Replacements in an antibody Fv against a DUF4219 domain-containing protein

The starting design is an antibody Fv that sits across an acidic loop and the following helix of its target, a DUF4219 domain-containing protein from Pentapetalae. All structures and outcomes here are computed, and none has been measured.

Target: MSEDKTLTKIPHFDGHYDHWSELMENLLRAKGLWSLVEEGFTEPEVGVETTAAQQRSLEELKMKDHQVKHYLFQAIDRVVFEQILDRRTSKIVWESMKRKFGGNERVKRSLLQTLRRDFEVLIMKNDESIDDYFRRVMTVS

Starting design: VH: EVQLEESGPELVKPGASVKISCKASGYDISGAFSNWLRQKPGQGLEWIGWVFQSETNVNEKFKDKATLTADTSSSIVYMHLSSLTSDDNAVYFCTRNPNPNEPDYWGEGTLLTVSS VL: DILMTQTPLSLPVSLGDQASISCRSSQSLVDSNGNIWLEWYLQKPGQSPTLLIYKASNRLSGVPDRFSGSGSGTDFTLKISRVEAEDLGVYYCFQTFGDTLTFGAGTKLEVK

Numbering runs sequentially along each chain. The heavy chain follows the target's loop, G40 to T51, and lies against Q54, L58 and L61 on the helix. The light chain meets target E49 through R56. Each round is compared with the parent sequence, the best design so far.

Heavy-chain F52 rests on target P44 and L58, while light-chain F97 grazes A52 and R56. Do heavy-chain F52E and light-chain F97W confer improved recognition? No, predicted recognition is far worse, and no reliable pose emerges. A carboxylate probably suits that nonpolar patch poorly, though the tryptophan may share the blame.

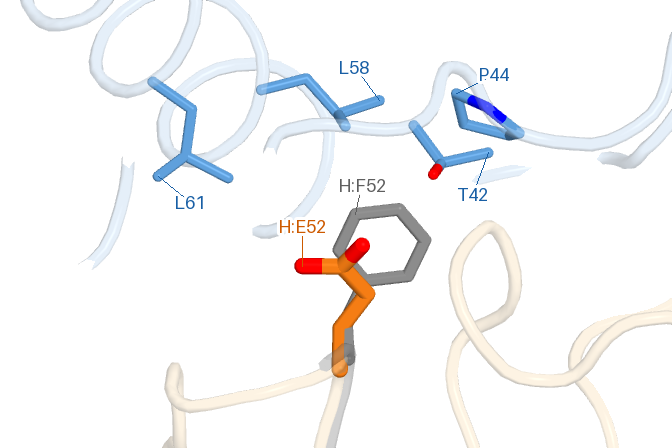
Heavy-chain F52E overlaid on the parent's pose near target P44 and L58, with the old side chain gray, the new one orange and target residues blue. Throughout, dashed lines are the polar contacts of just the one model drawn; the discussion ignores those that don't recur across predictions.

Heavy-chain F33 lies against target T50, Q54 and L58, and light-chain W37 against T50, T51, A52 and Q55. Do heavy-chain F33L and light-chain W37Y strengthen binding? No, predicted binding gets much weaker, with no dependable placement. Shrinking both aromatics together may remove too much packing.

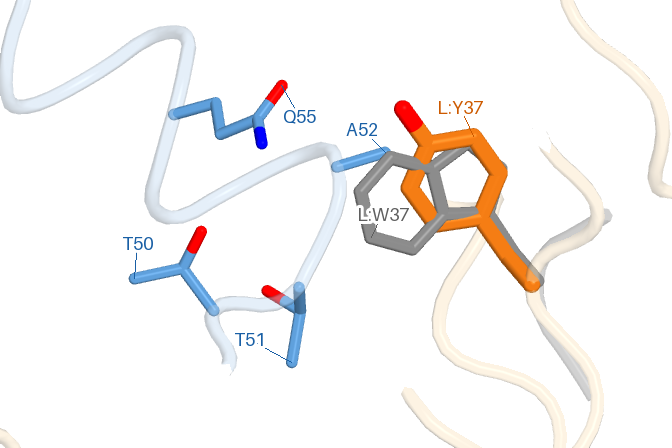
Light-chain W37Y overlaid on the parent's pose near target T50, T51, A52 and Q55.

Heavy-chain N97 hydrogen-bonds to target Q54 and the E49 backbone; light-chain G98 skims A53 and R56. Suppose heavy-chain N97L and light-chain G98A were present. Would this be a poorer binder? Yes, a far poorer one in the prediction, which finds no convincing pose. Leucine's side chain cannot make asparagine's hydrogen bonds, a plausible cause.

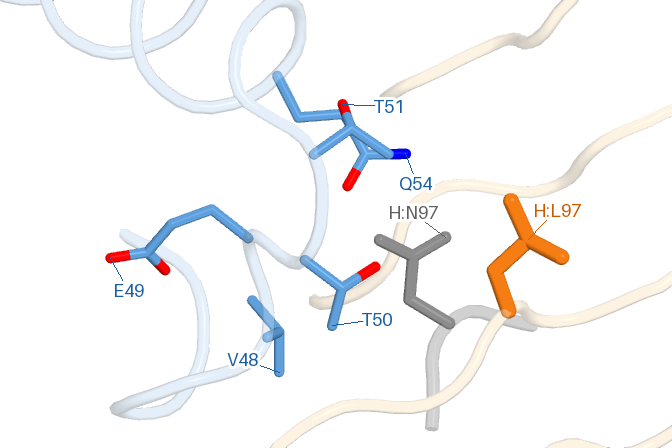
Heavy-chain N97L beside target E49 and Q54.

Heavy-chain S54 hydrogen-bonds to target E39, and light-chain W37 covers T50 to A52 and Q55. Does pairing heavy-chain S54R with light-chain W37Y affect binding? It seems to: predicted binding improves, and both enter the parent sequence. The arginine forms a salt bridge with target E39, touches S35 and hydrogen-bonds to the G40 backbone. The tyrosine keeps T51 and A52 and hydrogen-bonds to Q55. Either could explain the gain, and tyrosine's acceptability here casts suspicion on heavy-chain F33L in the earlier pairing.

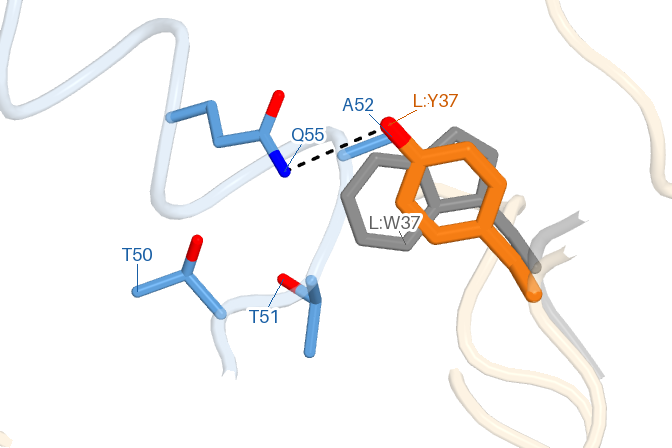
Light-chain W37Y beside target T51, A52 and Q55.

Heavy-chain W50 leans on target Q54, and light-chain Y37 holds T51, A52 and Q55. Do heavy-chain W50Q and light-chain Y37M improve recognition? No, computed recognition worsens sharply. The glutamine hydrogen-bonds to target Q54, but the methionine keeps only T51, and a salt bridge between heavy-chain R96 and target E45 disappears. The new bond apparently cannot make up for the lost rings.

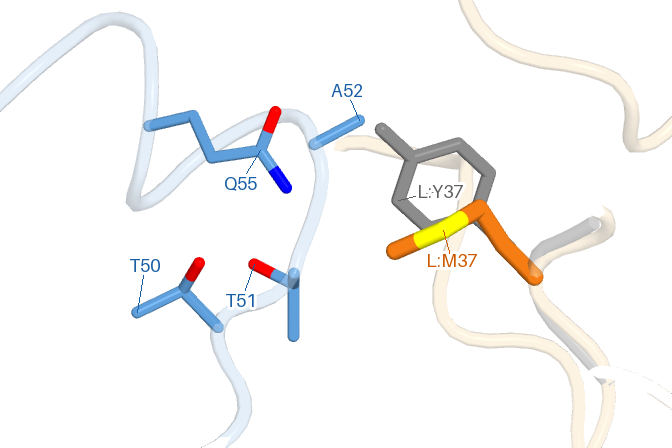
Light-chain Y37M beside target T51, A52 and Q55.

Heavy-chain N57 brushes target A53, while heavy-chain N97 bonds to E49 and Q54. Do heavy-chain N57V and N97I strengthen binding? No, it is predicted to be much weaker. The valine makes no lasting contact, and the isoleucine lies along target V48 to T50 without hydrogen bonds. Heavy-chain N99 also lets go of target V46 and G47, and heavy-chain R96 of E45, suggesting that the asparagine at 97 helps seat CDR-H3.

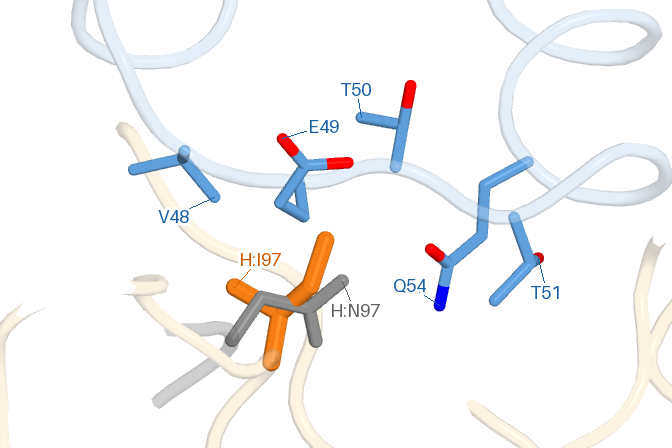
Heavy-chain N97I beside target V48, E49, T50 and Q54.

Heavy-chain N101 grazes target G47, and heavy-chain E102 sits near the like-charged E45. With heavy-chain N101F and E102H, would this be a poorer binder? No, it is predicted to be about as good, and the parent stays. The phenylalanine settles on target V46 and G47, and the histidine skims E45. These contacts do not explain why added packing and less repulsion bring no gain.

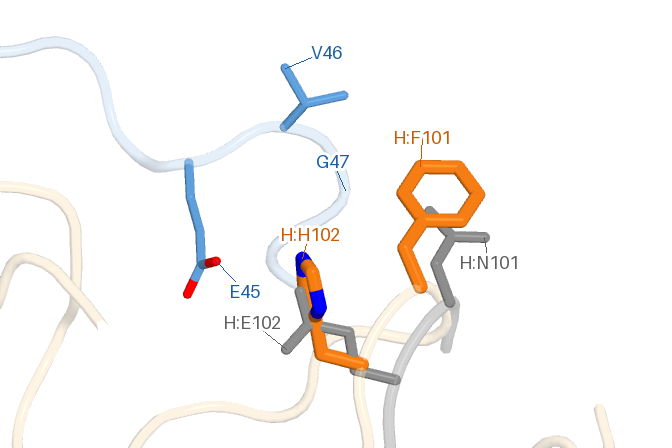
Heavy-chain N101F and E102H beside target E45, V46 and G47.

Heavy-chain G31 makes a backbone-to-backbone hydrogen bond with target E45, and light-chain L101 rests on T51. Do heavy-chain G31R and light-chain L101D affect binding? They seem to: modelled binding improves, and both join the parent. The arginine keeps that bond, lies along target T42, P44 and E45, and hydrogen-bonds to the E43 backbone. The aspartate scarcely reaches T51, and heavy-chain R96 loses its bridge to target E45. A long, positive side chain on this acidic loop is the likelier benefit, though it is not tested alone.

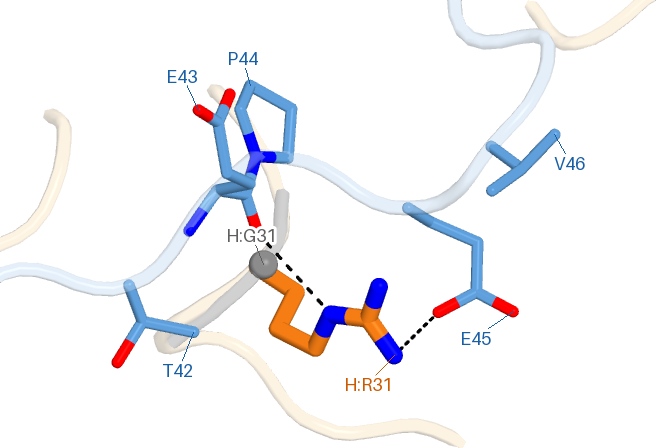
Heavy-chain G31R beside target T42, E43, P44 and E45.

Heavy-chain N97 bonds to target E49 and Q54, and light-chain Y37 engages T51, A52 and Q55. Do heavy-chain N97S and light-chain Y37N confer better recognition? No, predicted recognition worsens. The serine only skims target V48, E49 and Q54, and the asparagine only A52. Heavy-chain F33 also loses target P44, and heavy-chain N99 its bond to V46. Both new side chains are polar but probably too short.

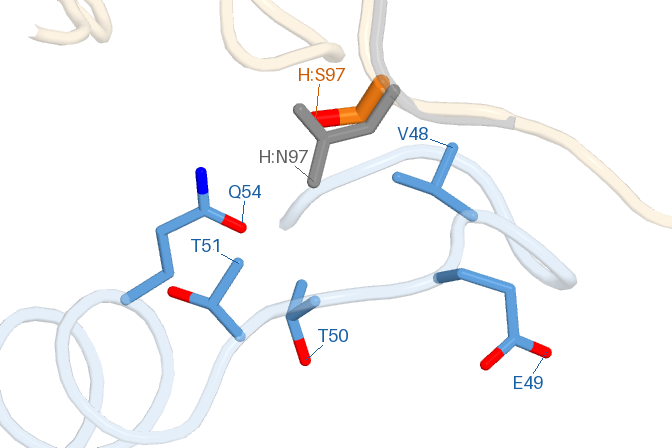
Heavy-chain N97S beside target V48, E49 and Q54.

Heavy-chain F52 covers target P44 and L58, and light-chain Y37 covers T51 and A52 while bonding to Q55. Do heavy-chain F52W and light-chain Y37I strengthen binding? No, computed binding gets weaker. The tryptophan adds target F41 and L61, but heavy-chain F33 leaves L58 and the isoleucine finds no steady contact. Losing the tyrosine may outweigh the wider packing.

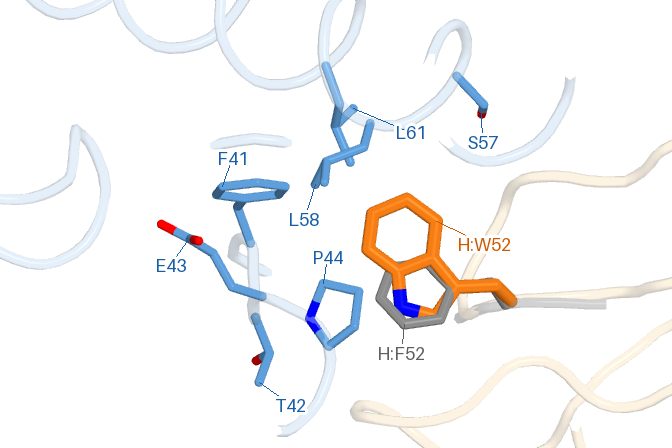
Heavy-chain F52W among target F41, P44, L58 and L61.

Beside heavy-chain F52 on target P44 and L58, heavy-chain Q53 hydrogen-bonds to the T42 backbone. Would heavy-chain F52V and Q53L make a poorer binder? No, the prediction is about as good, and the parent is kept. The valine meets target T42, and the leucine F41 and T42. Heavy-chain S30 gains a backbone hydrogen bond with target T42, perhaps offsetting the lost one.

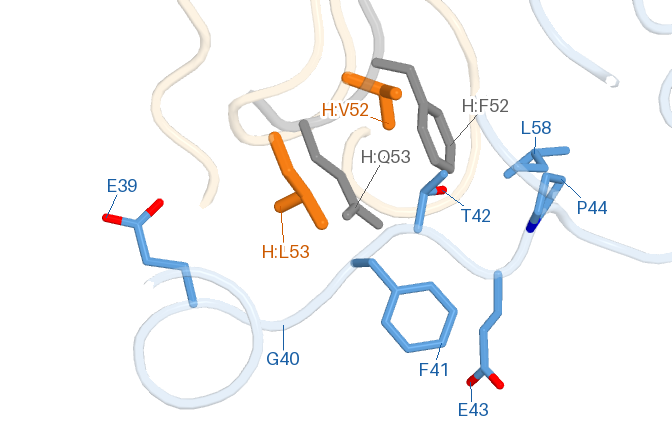
Heavy-chain F52V and Q53L near target F41, T42, P44 and L58.

Heavy-chain R31 spans target T42 to E45, and heavy-chain N97 bonds to E49 and Q54. Do heavy-chain R31K and N97Q affect binding? They don't appear to in the prediction, so neither is adopted. The lysine keeps the packing and the bond to target E45, though not the bond to E43. The glutamine preserves asparagine's hydrogen bonds. Conserving charge and amide chemistry seems sufficient.

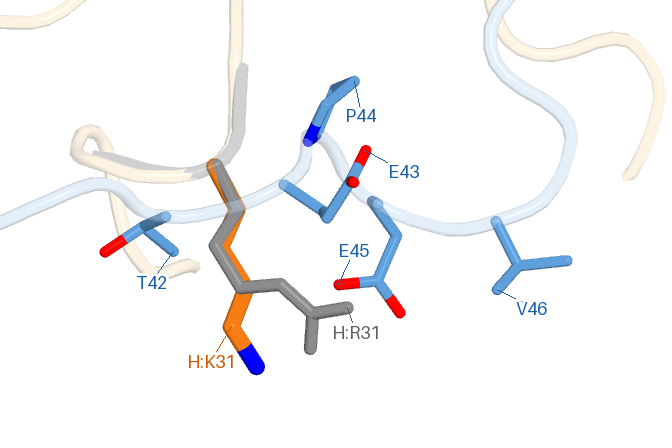
Heavy-chain R31K beside target T42, E43, P44 and E45.

Heavy-chain N35 lightly touches target Q54, as heavy-chain N57 does A53. Do heavy-chain N35D and N57D improve recognition? No, modelled recognition worsens. Both contacts stay faint and offer no explanation, although extra negative charge may be unwelcome near this acidic site.

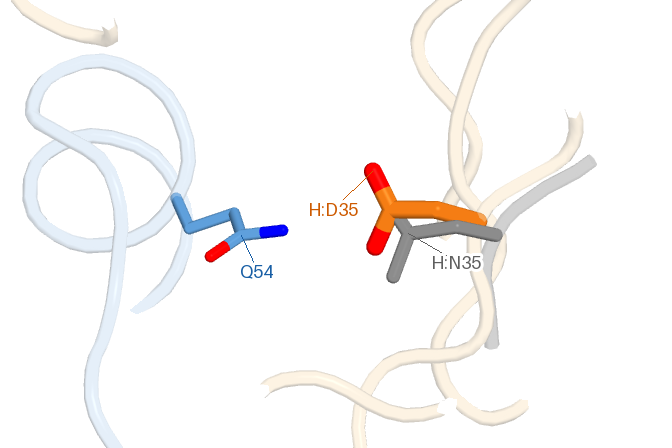
Heavy-chain N35D beside target Q54.

Heavy-chain R54 forms a salt bridge with target E39, and light-chain F97 brushes A52. Do heavy-chain R54H and light-chain F97R strengthen binding? No, predicted binding stays about the same, and the parent stands. The histidine rests on target E39 without a bridge, while the arginine skims A52 and R56. The bridge therefore looks dispensable.

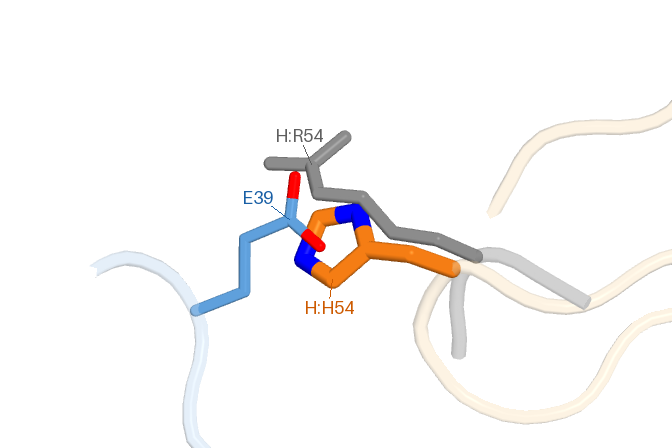
Heavy-chain R54H beside target E39.

Heavy-chain F52 sits on target P44 and L58, and the framework residue light-chain Y54 on E49. Would heavy-chain F52L and light-chain Y54V make a poorer binder? No, it is expected to be about as good, leaving the parent unchanged. The leucine only grazes target T42 and L58, and the valine keeps E49. New hydrogen bonds from heavy-chain S30 to target T42 and heavy-chain E55 to target S57 may compensate, although heavy-chain N99 loses its bond to V46.

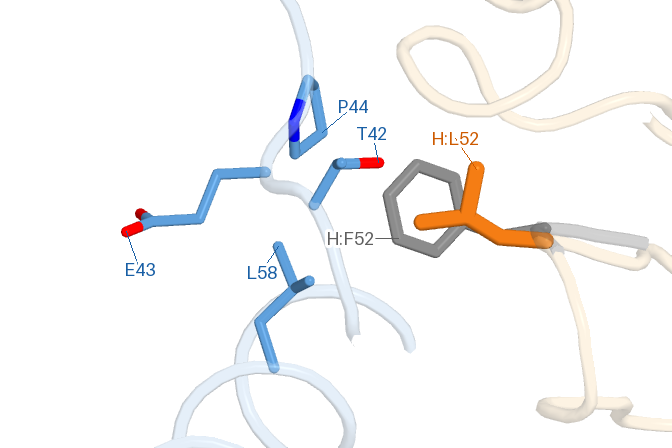
Heavy-chain F52L near target T42, P44 and L58.

The best design carries heavy-chain G31R and S54R with light-chain W37Y and L101D. It is predicted to bind far better than the start, with moderate confidence in the interface.

Final design: VH: EVQLEESGPELVKPGASVKISCKASGYDISRAFSNWLRQKPGQGLEWIGWVFQRETNVNEKFKDKATLTADTSSSIVYMHLSSLTSDDNAVYFCTRNPNPNEPDYWGEGTLLTVSS VL: DILMTQTPLSLPVSLGDQASISCRSSQSLVDSNGNIYLEWYLQKPGQSPTLLIYKASNRLSGVPDRFSGSGSGTDFTLKISRVEAEDLGVYYCFQTFGDTDTFGAGTKLEVK

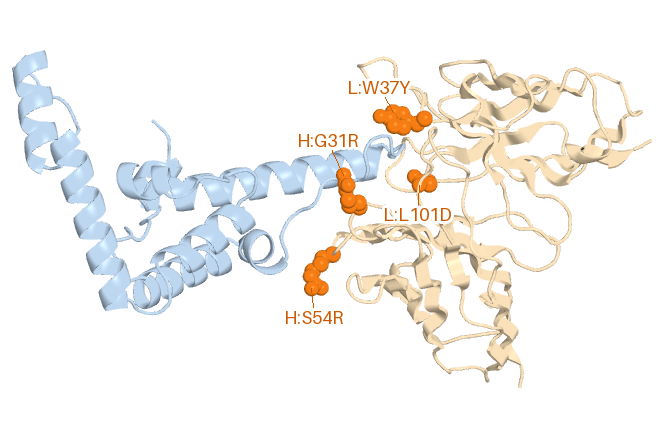
The final complex, with the target pale blue, the binder pale orange and side chains that differ from the start as orange spheres.

What does this target want? Since replacements come in pairs, each preference is an inference. The predictions favor arginine or lysine at heavy-chain 31 along the acidic loop, and asparagine or glutamine at heavy-chain 97 to bond with target E49 and Q54. They favor aromatics at heavy-chain 33 and 50 against the helix, and tyrosine at light-chain 37 by target T51, A52 and Q55. Heavy-chain 52 accepts phenylalanine, leucine or valine, and heavy-chain 54 arginine or histidine beside target E39. The salt bridges from light-chain K55 to target E49 and light-chain D99 to target R56 are retained but untested. The predictions disfavor aliphatic or short side chains at heavy-chain 97, non-aromatic ones at light-chain 37, and new acids at heavy-chain 35, 52 and 57.